Student: How does a binder grip a site where lysines, arginines and acidic side chains crowd around tryptophan and leucine? The target is a DUF2271 domain-containing protein from Gammaproteobacteria, and the binder is a 63-residue minibinder with two helices.

The target sequence is: MSGASQADELKVTLPRMSVAEYHAPYVAVWLADGKNKRVKDIAVWYDMEMENAKGEKWLKDLRLWWRRSGRSADMPLDGVSGATRRPGEHSIDLGNTFADIPAGEYTLNVEAARELGGREVVSVPVTLPVTSAQHQSADGESEIEKIELTLER

The starting binder is: MKFFRNNKNLTPKERKRRREIIHIQYYIVRYLSYLDDTDDEEKIEYYDEKIEVLRKRIQYLQQ

Tutor: It has to cover nonpolar surface while giving partners to the charged groups it takes out of water. Every structure and binding verdict here comes from computation, not measurement.

Student: The first trial changes phenylalanine 4 to serine, in the binder's opening loop. What happens?

Tutor: Predicted binding is about the same, so the starting design remains the current lead. Phe4 rests against target Glu21 and Leu116. The variant cannot be placed reliably on the target, so contacts cannot explain why losing the ring is tolerated.

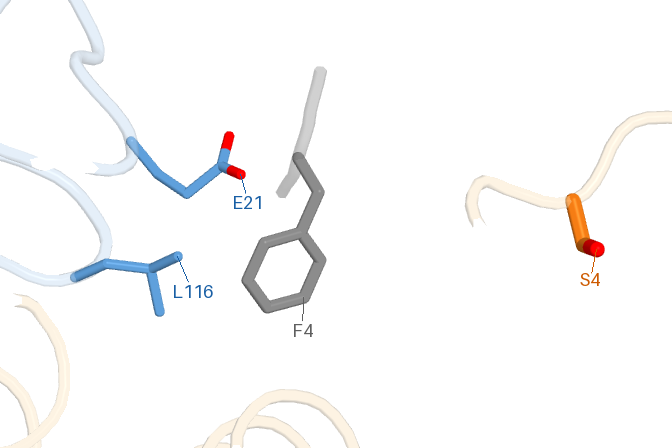
Phenylalanine 4 to serine, overlaid on the earlier pose, with the old side chain gray, the new one orange and target Glu21 and Leu116 blue. These views use one predicted model apiece and draw its polar contacts as dashes; a bond that most other predictions lack is treated as absent in the text.

Student: What about aspartate 36 to methionine in the first helix, with glutamate 52 to arginine and glutamine 59 to arginine in the second?

Tutor: Together they are predicted to impair binding, and are dropped. Binder Asp36 forms a salt bridge with target Lys60 and a hydrogen bond with Trp66, Glu52 pairs with target Arg63, and Gln59 touches target Gly117. Removing acids and adding arginines near a positive patch plausibly hurts, but the variant's pose is uncertain and no edit can be blamed alone.

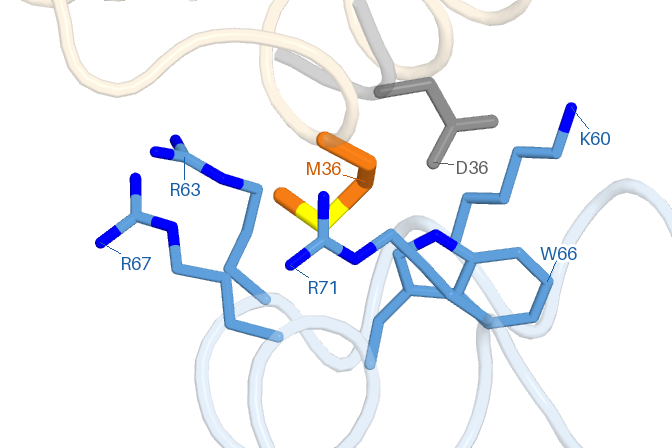
Aspartate 36 to methionine, with target Lys60, Arg63, Trp66, Arg67 and Arg71.

Student: And arginine 55 to histidine, in the second helix?

Tutor: It leaves predicted binding essentially unchanged and is not kept. Arg55 pairs with target Asp61 and hydrogen-bonds to the backbone of target Arg114 and Gly117, but sits near the like charge of target Arg63. Histidine avoids that repulsion, keeps the Gly117 bond and touches target Gly118 and Arg119, while giving up the salt bridge and the Arg114 bond. The gains and losses may cancel.

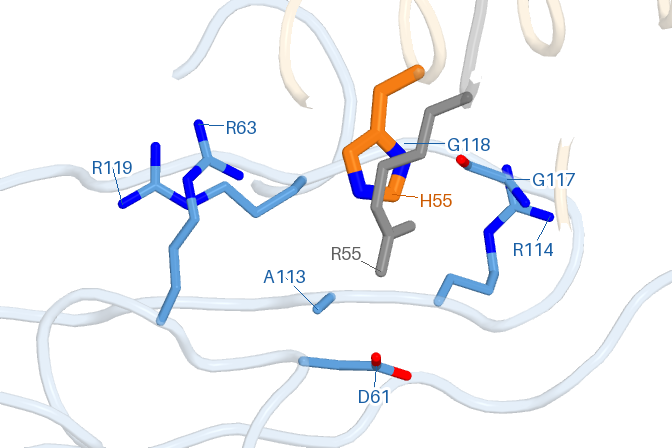
Arginine 55 to histidine, with target Asp61, Arg63, Arg114 and Gly117 through Arg119.

Student: How does arginine 55 to lysine fare?

Tutor: This design is predicted to bind far more tightly and becomes the current lead. Lys55 keeps the links to target Asp61, Arg114 and Gly117, touches Gly118, and no longer crowds Arg63. Elsewhere, binder Val29 reaches target Lys57, and binder Gln62 engages target Glu21. Lysine's compact charged tip probably eases the repulsion without sacrificing the salt bridge, as histidine does.

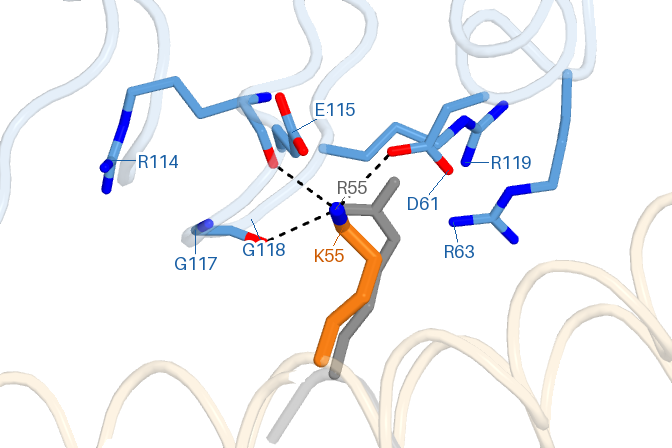
Arginine 55 to lysine, with target Asp61, Arg63, Arg114, Gly117 and Gly118.

Student: What does leucine 35 to glutamate do in the first helix?

Tutor: It is predicted to impair binding, so leucine stays. Leu35 lies against target Arg63, whereas glutamate makes a salt bridge with target Arg67. Among other shifts, binder Val29 loses target Lys57. A new charge pair must compete with water, and may not repay the loss of nonpolar contact.

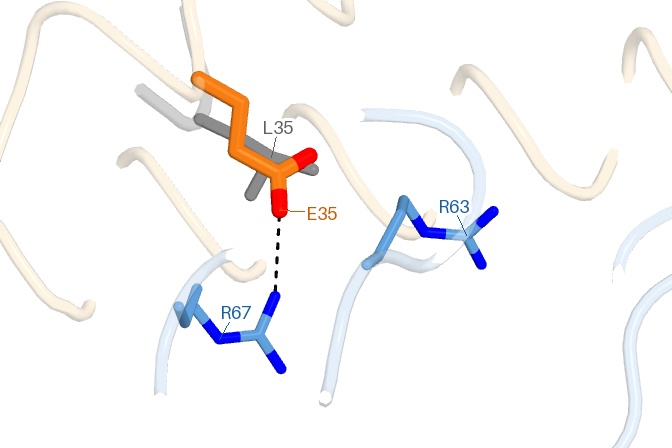
Leucine 35 to glutamate, with target Arg63 and Arg67.

Student: And aspartate 48 to glutamate, in the second helix?

Tutor: The variant is predicted to bind more weakly and is set aside. Either acid pairs with target Arg63. Binder Gln25 gains contact with target Leu116, while Val29 again loses target Lys57. The longer, more flexible side chain may fit less well, though the contacts give no clear cause.

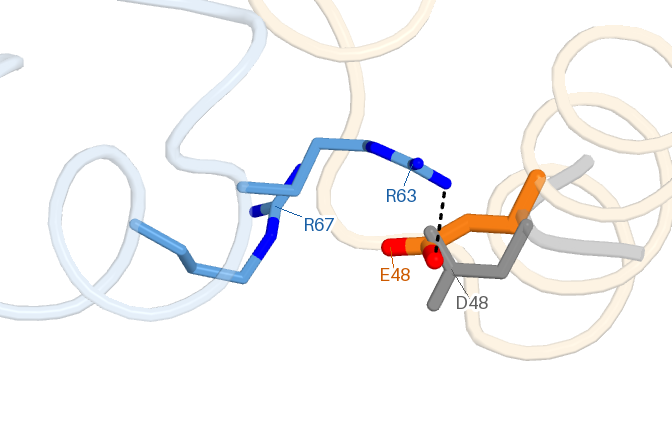
Aspartate 48 to glutamate, with target Arg63 and Arg67.

Student: Back in the opening loop, what comes of lysine 2 to arginine?

Tutor: The edit is predicted to improve binding and joins the current lead. Neither residue holds a consistent contact with the target in this comparison, so the gain is unexplained.

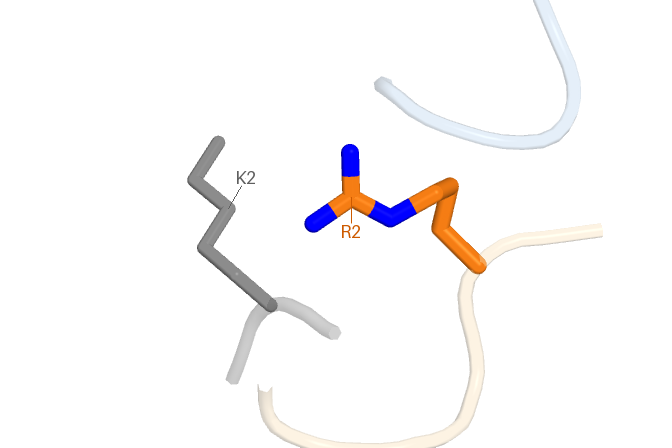
Lysine 2 to arginine, with the old binder overlaid on the new pose and no target residue close enough to draw.

Student: What about arginine 5 to glutamine, in the same loop?

Tutor: Predicted binding hardly moves, and Arg5 stays. Position 5 has no lasting target partner in either the current lead or the variant. Binder Leu35, Thr38 and Asp39 lose their links to target Arg67, without evident cost.

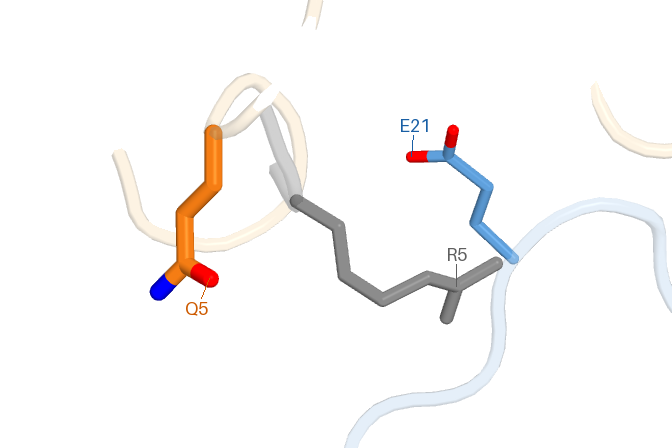
Arginine 5 to glutamine, with target Glu21.

Student: The next trial combines glutamine 25 to leucine, valine 29 to methionine and serine 33 to aspartate, along the first helix. What is the result?

Tutor: The combination is predicted to bind more tightly, and all three edits carry forward. Gln25 touches target Trp58 and hydrogen-bonds to the backbone of target Glu115, while leucine nestles among Trp58, Glu115 and Leu116. Met29 keeps valine's partners, target Lys57 and Trp58. Asp33 makes a salt bridge with target Lys60, where serine has no stable contact. Better nonpolar cover and charge pairing may outweigh losses such as binder Lys55's bond to target Gly117, but the credit cannot be divided.

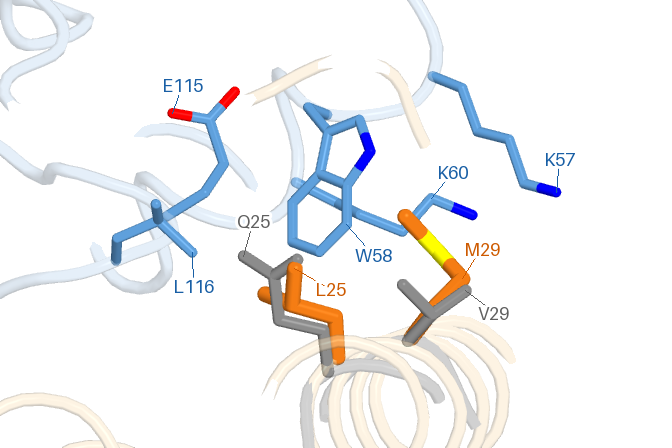
Glutamine 25 to leucine and valine 29 to methionine, with target Lys57, Trp58, Lys60, Glu115 and Leu116.

Student: And asparagine 9 to glycine, in the opening loop?

Tutor: There is no real change in predicted binding, so the current lead stands. Neither residue engages the target steadily, which may explain the tolerance, although binder Phe3 loses target Leu116 and binder Arg17 loses target Glu21.

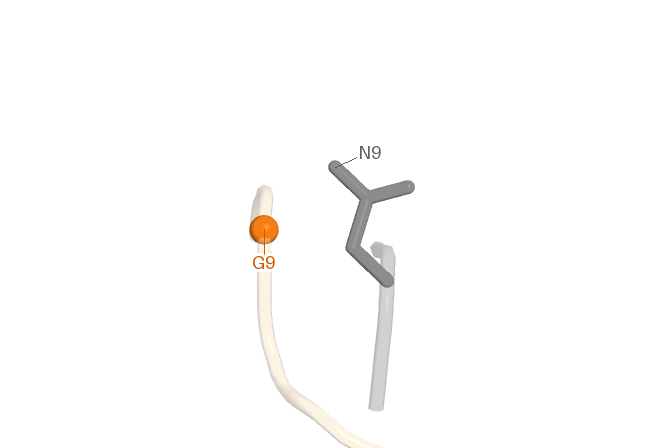
Asparagine 9 to glycine, with no target residue near enough to show.

Student: What happens with arginine 17 to phenylalanine and aspartate 33 to tyrosine in the first helix, plus isoleucine 44 to tyrosine in the second?

Tutor: These edits are predicted to impair binding, and none is kept. Phe17 and Tyr33 still touch target Glu21 and Lys60 respectively, but the salt bridges are gone. Tyr44 meets target Arg67 as isoleucine does, while that arginine exchanges its links to binder Leu35, Thr38 and Asp39 for a pairing with Glu41. Rings may be poor substitutes for charged partners here, though the trial isolates no edit.

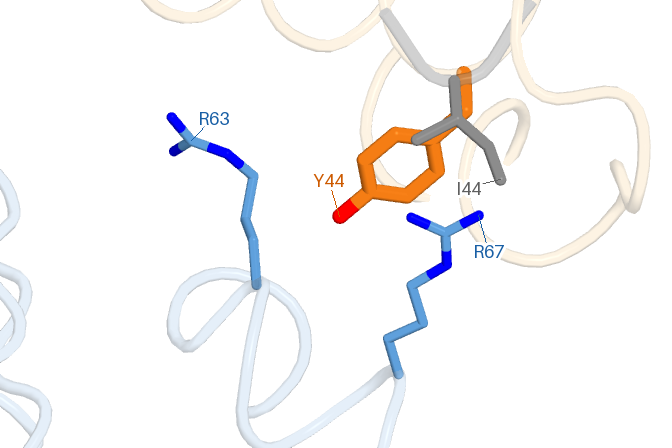
Isoleucine 44 to tyrosine, with target Arg63 and Arg67.

Student: How about phenylalanine 3 to tyrosine, in the opening loop?

Tutor: The two designs are predicted to bind about equally, and Phe3 remains. The ring moves from target Glu115 and Leu116 to Met50, while the residue's backbone keeps its hydrogen bond to target His23. Binder Phe4 takes up contact with Leu116, perhaps compensating.

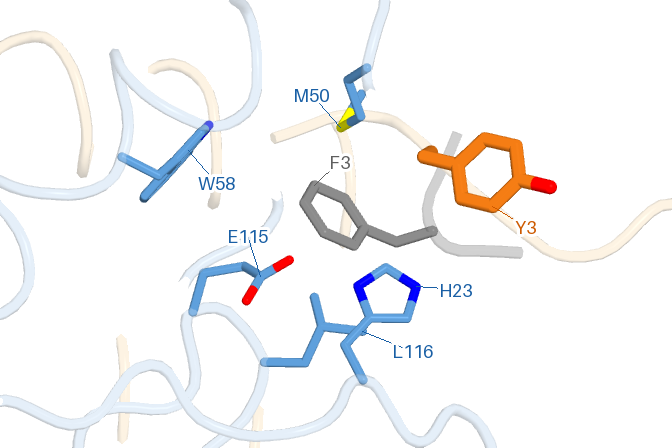
Phenylalanine 3 to tyrosine, with target His23, Met50, Trp58, Glu115 and Leu116.

Student: And threonine 11 to serine, further along that loop?

Tutor: Serine is predicted to improve binding, giving a new current lead. Neither side chain has a regular target partner. Elsewhere, binder Lys55 regains its bond to the backbone of target Gly117 and binder Gln62 touches target Val19, although binder Glu14 approaches the like charge of target Glu21. Any benefit is probably indirect.

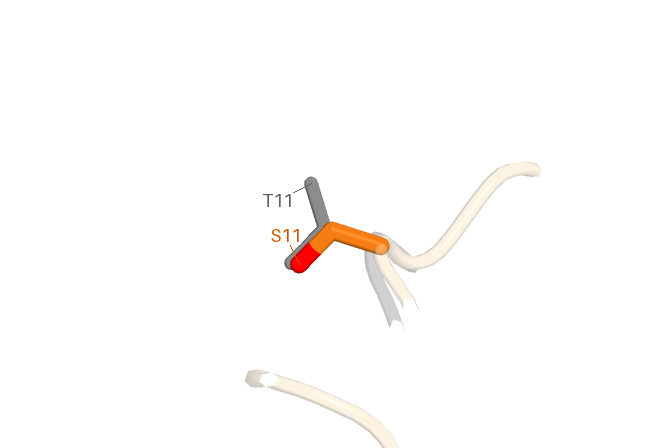
Threonine 11 to serine, with no target residue within drawing range.

Student: What does phenylalanine 4 to histidine do?

Tutor: With histidine the design is predicted to bind more weakly, so the edit is discarded. Phe4 leans on target Glu21, whereas histidine finds no steady partner. Binder Arg2 loses the salt bridge it by now makes with target Asp47, and binder Phe3 loses its bond to target His23 and its contact with Glu115. The phenyl ring may help position the whole loop.

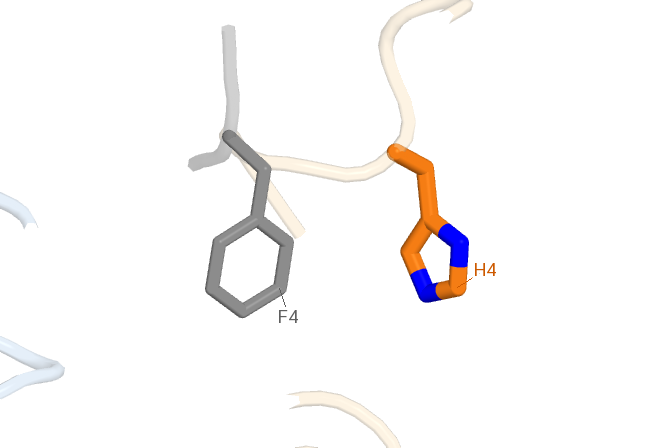
Phenylalanine 4 to histidine, with the old binder overlaid on the new pose and no target residue close enough to draw.

Student: What about glutamine 62 to lysine, at the tip of the second helix?

Tutor: It is predicted to impair binding severely, and glutamine stays. Gln62 lies against target Val19 and Glu21, makes a backbone-to-backbone hydrogen bond with Ala20, and bonds to both the backbone and side chain of Glu21. Lysine retains only the bond to the Glu21 backbone. Glutamine's amide, which can both donate and accept hydrogen bonds, seems to fit this target loop better than a positive charge does, even beside an acid.

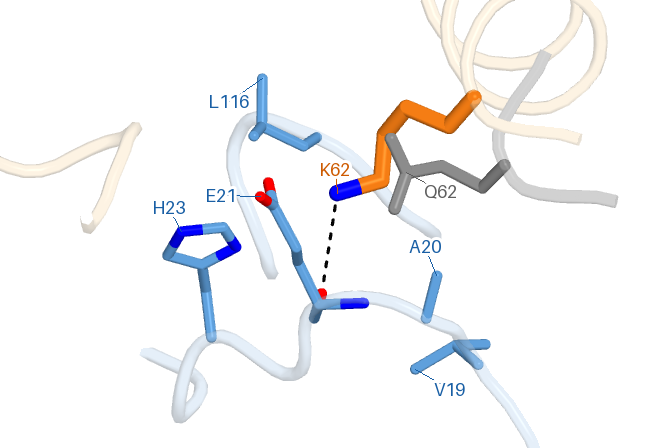
Glutamine 62 to lysine, with target Val19, Ala20, Glu21, His23 and Leu116.

Student: And phenylalanine 4 to asparagine?

Tutor: This variant is predicted to bind more weakly and is not adopted. As with histidine, the contact with target Glu21 disappears, and binder Arg2 and Phe3 lose the same links to target Asp47, His23 and Glu115. New contacts from binder Met1 and Arg2 apparently fall short. Since serine makes little difference in the starting design, Phe4 may matter only once the surrounding interface is established.

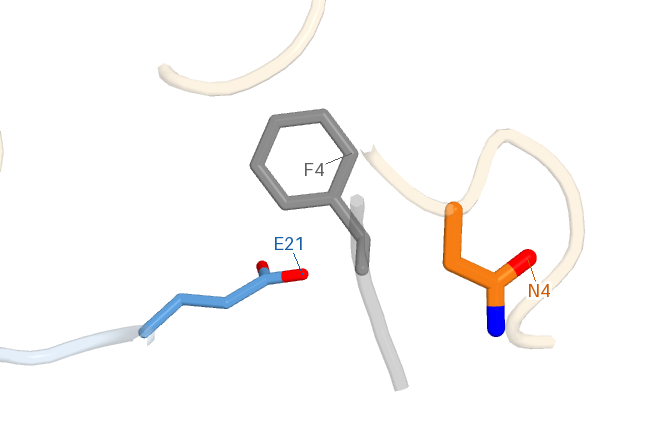
Phenylalanine 4 to asparagine, with target Glu21.

Student: Which design comes out best overall?

Tutor: It carries lysine 2 to arginine, threonine 11 to serine, glutamine 25 to leucine, valine 29 to methionine, serine 33 to aspartate and arginine 55 to lysine. It is predicted to bind far more tightly than the start, with a confidently modelled interface.

Its sequence is: MRFFRNNKNLSPKERKRRREIIHILYYIMRYLDYLDDTDDEEKIEYYDEKIEVLKKRIQYLQQ

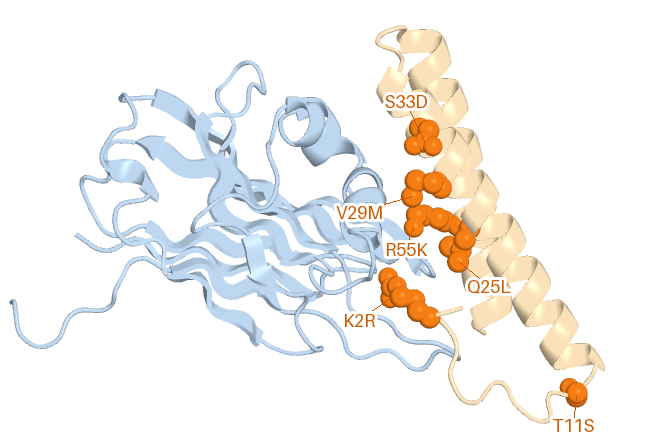
The whole final complex, with the target pale blue, the binder pale orange and side chains that differ from the start as orange spheres.

Student: So what does this target want from a binder?

Tutor: The predictions most strongly favor two precise polar fits. Lysine at binder position 55 reaches target Asp61 and nearby backbone without crowding Arg63, and glutamine at 62 fits the target loop from Val19 to Glu21.

They also favor nonpolar side chains at binder positions 25, 28, 29 and 32 over target Trp58, and acids at 33, 36, 39, 48 and 52 facing target Lys60, Arg63, Arg67 and Arg71, though much of that evidence comes from grouped edits or contacts alone. In the binder's opening loop they favor Arg2, an aromatic ring at 3, Phe4 and Ser11.

They argue against lengthening binder Asp48, trading Leu35 for an acid, making position 4 polar in the developed interface, and combinations that strip away existing salt bridges. Opposite charge alone does not secure tighter predicted binding, because the side chain's length and hydrogen bonding must also suit the site.